The surface this nanobody covered on the PhiH1 repressor of Halobacteriales was one face of a helix and a neighbouring loop, a hydrophobic patch edged with charges.

Target sequence: MRHSASWQNLWDDRILEIASLDDDGVVSVGDLSNHDLIRTSRSTVSRRCKKLAEHGLFRRVAEGVYVITDEGRGYLEGEYDVDQGIWLDQNQAEDGPTGPDAGTEEANGA

Starting nanobody sequence: QVQLQESGGGLVQPGGSLRLSCAASGTVYSLGIMGWYRQAPGKERELVASIFPGGDLEYAESVEGRFTISRDNVKNTLYLQMNSLKPEDTAMYYCRDYKTKSWGQGTQVTVSS

Computed backbone of the complex, before any changes:
């Protein structure tokens, strides 16, 4: 399950998914704009890539060229919450096989 | 190099059904994108259906409600179930793997009385 934020639009997932297929995680606005699965304008693609980079899901490596970040991959896998900006995978097993030791579940608040 | 092999095409009457298969050798797609395309004589190749790693499915307007894309992750096989076939569905059908940018050789579908 992916944990998206309100600023995302429908093309953001498609762009991230396409980038994740590249061995180096690299994608360009030009290639995306000509991609059969991206059925929107070049200007929209450019704006979405910039937005993804502003929120840490892409990193810009040259004009019009981006690489997907660990956070971007984590979002696709449901491990990174884009809205809260936090990683989720380490806290998902709070009631695991520890059973009776659950008496320590009230961690020190921060 | 990844190899894609389509099968299941043939001659069918209007209103009939066919199920296309595309076997992908040696490929595992935990985040994979795959699709079906078709090309009729004298026309440009067009996207028919896509399947995304998040479980989303997308269809061309002309086939929505009649075609169903699916994937068997155990067999590494992509399917296209085609129901209520029409003469305008006549085309060479190709599968595509977006990770390797590979195409299959195609399977002919002919809808004719």

Nothing here was measured; structures and binding effects alike are computational predictions. Numbering is sequential along each chain, without an antibody scheme.

The target's helix presented R14, E17, I18 and L21, and its loop H35, D36, L37 and R39. The binder met them with I33 from CDR1, framework residue Y37, F52, P53, D56 and E58 from CDR2, and Y98 and K99 from CDR3. Each candidate mutated the binder of the best design so far and was compared with that design.

The F52Q variant was predicted to be a much weaker binder. F52 had lain against the target's R14, E17 and L37, whereas the glutamine candidate had no reliable pose. A flexible amide probably could not replace that broad, flat ring.

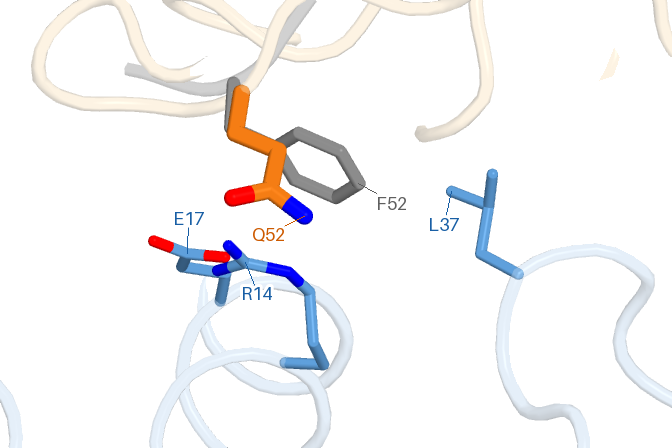
F52Q laid onto the earlier design's pose, with the old side chain gray, the new one orange and target residues R14, E17 and L37 blue. In every panel, a dashed line is a polar contact in that particular model; some don't hold up in repeat predictions, and the text doesn't count them.

For Y98D, predicted binding went sharply downward. The CDR3 tyrosine had rested on the target's H35 and L37, and with aspartate the model could not settle on a complex. Trading a ring for a short, charged group likely suited this surface poorly.

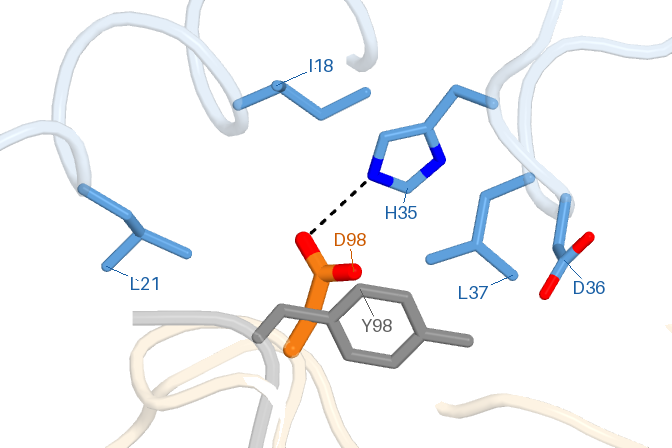
Y98D with target residues H35, D36 and L37.

Together, I33Y and F52L had a strongly unfavorable computed effect. I33 had touched the target's E17, I18, L21 and L37, sharing E17 and L37 with F52. No dependable pose emerged, and this candidate alone could not apportion the blame.

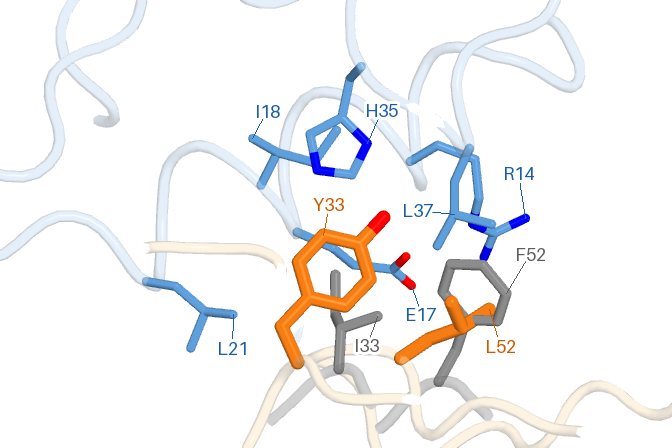
I33Y and F52L with target residues R14, E17, I18, L21 and L37.

With F52W and G54S, modelled binding held about steady. Tryptophan kept the phenylalanine's contacts and reached the target's I18, while serine, like glycine, only grazed the target's R2 and E17. The binder's L47 picked up target L37 as I33 let go of it. A larger ring seemed tolerable in this pairing, but the starting design stayed in place.

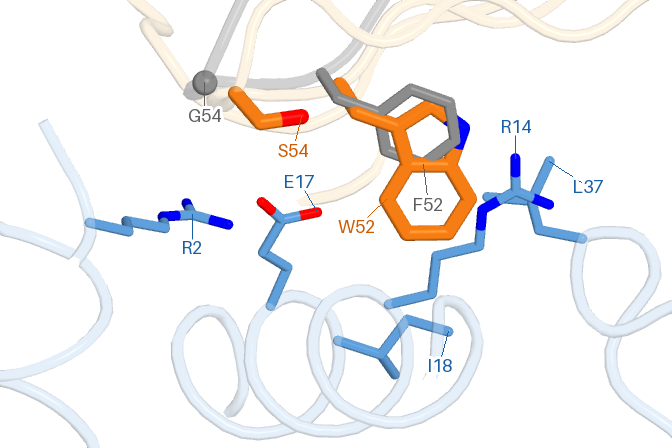
F52W and G54S with target residues R2, R14, E17, I18 and L37.

G54F gave a far weaker predicted binder. The CDR2 glycine had hardly met the target's R2 and E17, yet phenylalanine left the binder without a credible placement. The loop may have needed glycine's compactness or backbone freedom.

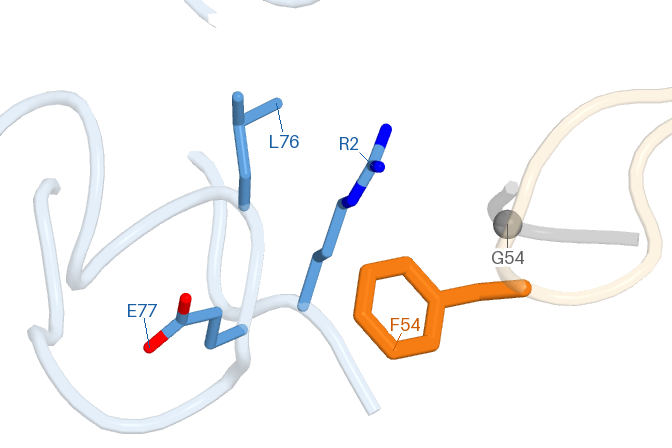
G54F with target residues R2, L76 and E77.

L31I moved predicted binding in neither direction to speak of, and was not kept. Neither side chain at this CDR1 position held a lasting contact with the target, so there was probably little to gain or lose.

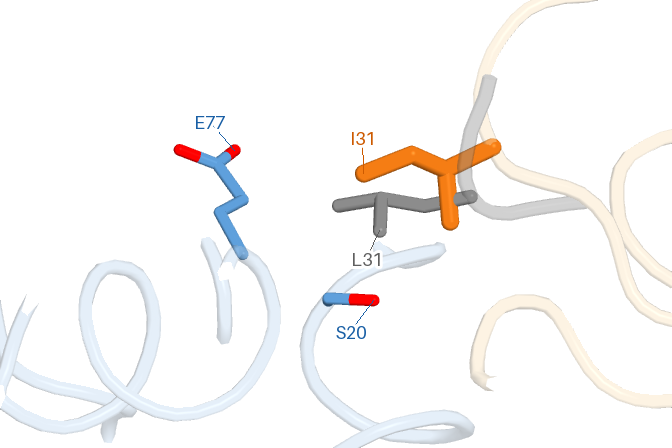
L31I with target residues S20 and E77.

The computed effect of Y98G was heavily unfavorable. Glycine removed the ring that had covered the target's H35 and L37, and no reliable pose remained. Since aspartate had also failed, loss of the ring looked a likelier common cause than charge.

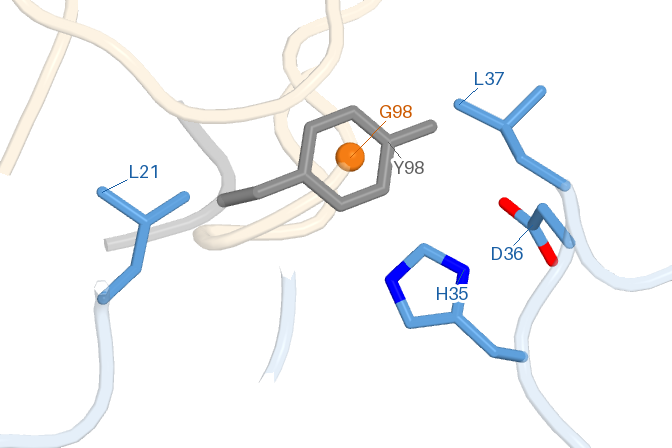
Y98G with target residues H35, D36 and L37.

With I33Y alone, modelled binding dropped steeply. Isoleucine had fitted among the target's E17, I18, L21 and L37, and tyrosine yielded no convincing complex, perhaps because the space was too tight. This mutation was enough by itself to account for the earlier failure with F52L.

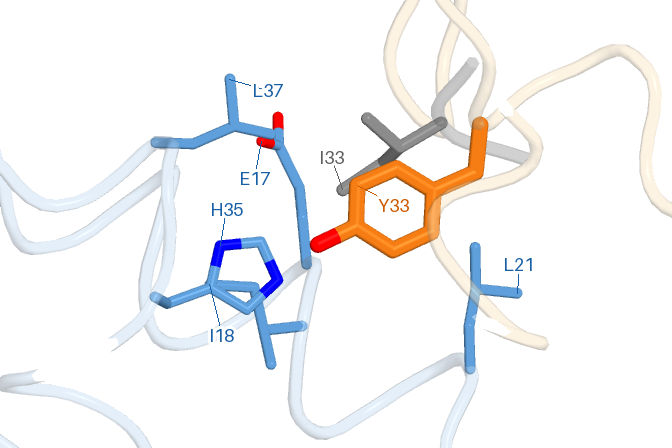
I33Y with target residues E17, I18, L21 and L37.

The S50E variant was expected to bind much more weakly. The small CDR2 serine had just brushed the target's L37, and the glutamate candidate could not be placed with confidence. It plausibly forced bulk and charge against that leucine.

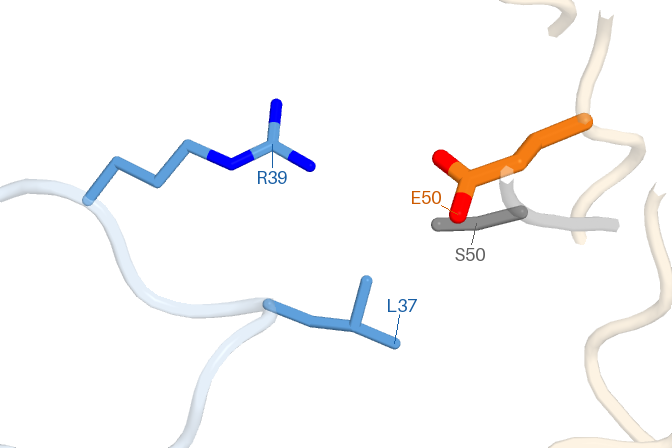
S50E with target residues L37 and R39.

For E58M with Y98F, predicted binding went upward, and the pair became the best design so far. E58 had formed salt bridges with the target's R14 and R39; methionine instead lay against both arginines and reached L37. F98 retained the contacts with the target's H35 and L37, suggesting that the hydroxyl was dispensable. Extra nonpolar contact may have outweighed the salt bridges, though neither mutation was tested alone.

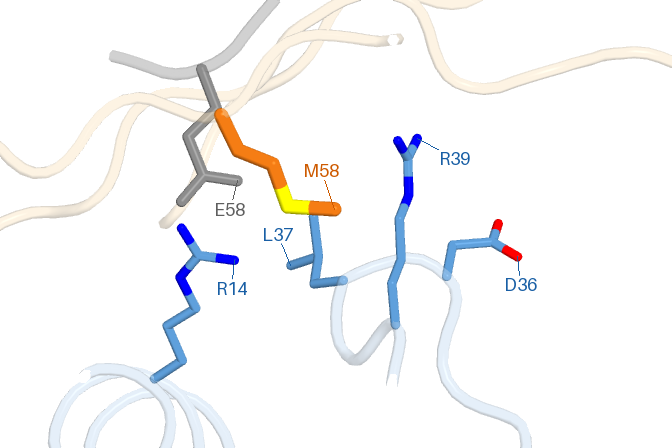
E58M with target residues R14, D36, L37 and R39.

K99L had a markedly unfavorable predicted effect. In the best design so far, this CDR3 lysine lay against the target's L21, hydrogen-bonded to its backbone and formed a salt bridge with the target's D23. Leucine could supply neither polar interaction, which may explain why no trustworthy pose was found.

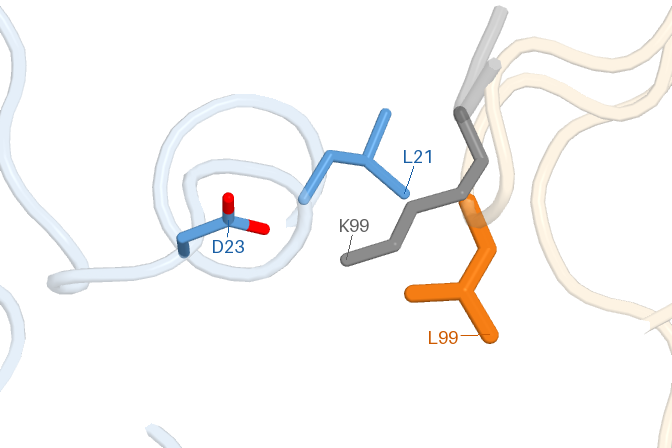
K99L with target residues L21 and D23.

With M58R, modelled binding fell a long way. Methionine had sat against the target's R14, L37 and R39, and arginine produced no reliable complex. Repulsion from the two target arginines was the natural inference.

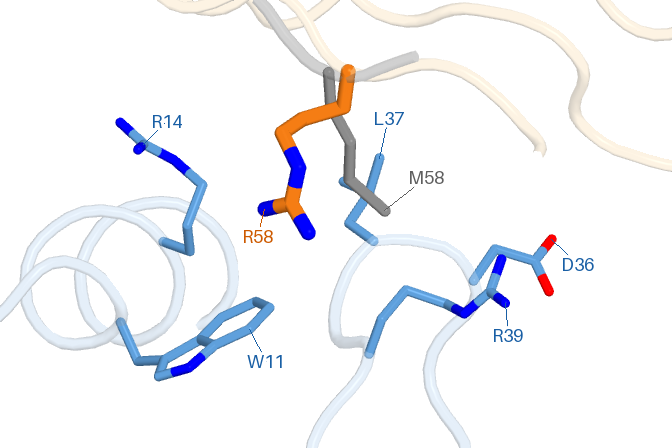
M58R with target residues R14, L37 and R39.

The single F52L variant was a far weaker binder in the model. The ring's contacts with the target's R14, E17 and L37 gave way to an uncertain pose. Hydrophobicity alone was apparently insufficient here.

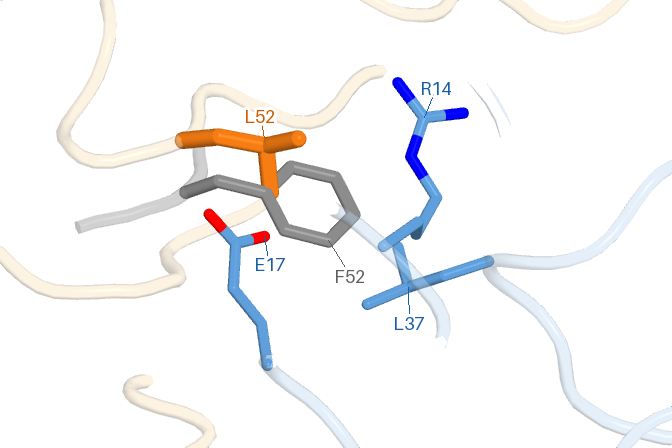
F52L with target residues R14, E17 and L37.

Predicted binding for F52M also headed steeply downward. Methionine, though longer and more pliable than leucine, gave no settled pose in place of the ring on the target's R14, E17 and L37. Only aromatic residues had held up at this position, pointing to a need for a wide, flat face.

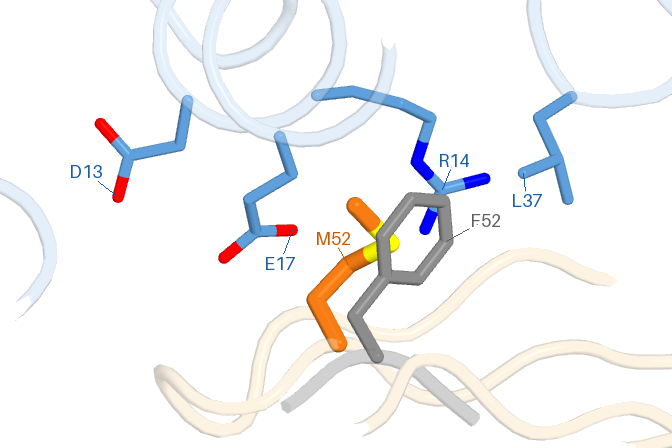
F52M with target residues R14, E17 and L37.

The computed effect of M58I was favorable, and it was carried forward. Isoleucine kept the target's R14 and L37 but gave up R39, and the binder's L47 took over from I33 in touching L37. A stiffer, branched side chain may have fitted more snugly, although the contacts alone did not explain the gain.

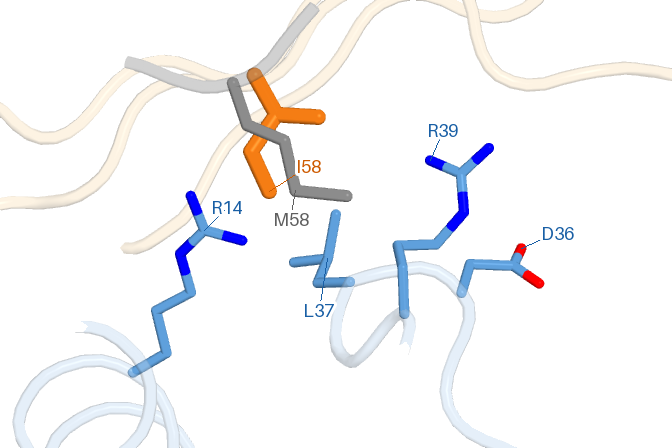
M58I with target residues R14, L37 and R39.

With G54S on its own, modelled binding dropped sharply. Serine skimmed the target's R2 and E17 as glycine had, and the binder's I33 regained target L37, so the contacts offered no explanation. The same mutation had been tolerated alongside F52W in the starting design, so its cost seemed to depend on the surrounding residues.

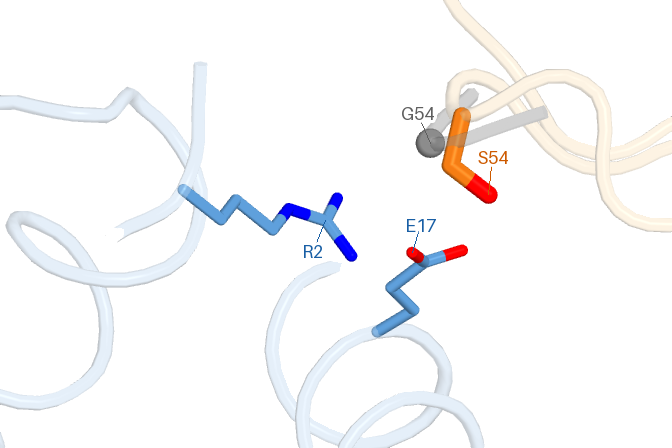
G54S with target residues R2 and E17.

The P53I variant was predicted to be a much stronger binder, and it was kept. The CDR2 proline had only leaned on the target's E17; isoleucine preserved that contact and added a hydrogen bond to E17 from its own backbone. Proline has no amide hydrogen to donate, so freeing that group probably mattered, perhaps more than the particular side chain.

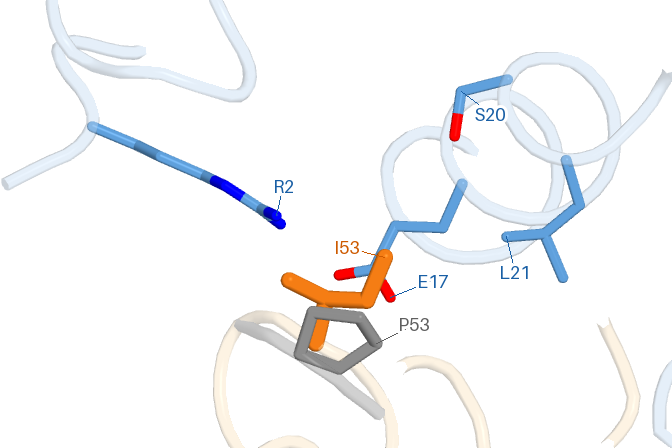
P53I with target residues R2, E17, S20 and L21.

The best design overall carried P53I, E58I (by way of methionine) and Y98F. It had a confidently modelled interface and was predicted to bind far better than the starting nanobody.

Final sequence: QVQLQESGGGLVQPGGSLRLSCAASGTVYSLGIMGWYRQAPGKERELVASIFIGGDLIYAESVEGRFTISRDNVKNTLYLQMNSLKPEDTAMYYCRDFKTKSWGQGTQVTVSS

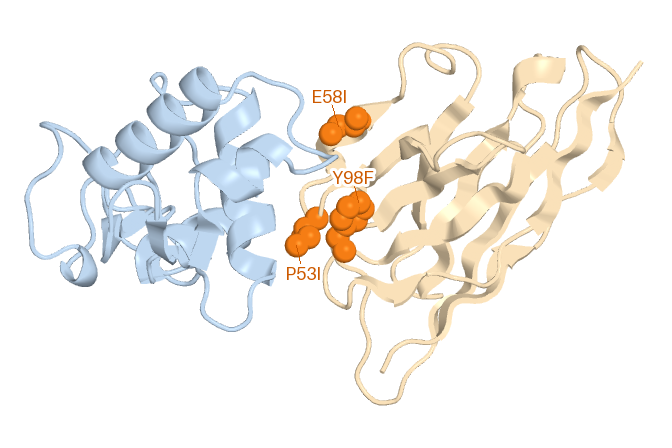
The whole final complex, with the target pale blue, the binder pale orange and the side chains that differ from the start as orange spheres.

For this target, the predictions favored nonpolar packing around its I18, L21 and L37, with polar partners at the rim. On the binder, that meant aromatic rings at 52 and 98, isoleucine at 33 and 58, and framework L47 against the target's L37. They also favored a free backbone amide at 53, which together with the backbone of G54 hydrogen-bonded to the target's E17, and lysine at 99 beside the target's L21. The binder's D56 paired with target R14 and its Y37 hydrogen-bonded to target D36, though neither was varied.

The predictions argued against removing either ring, putting tyrosine at 33, placing glutamate at 50 or arginine at 58, and swapping the lysine at 99 for leucine. Position 54 was safest as glycine.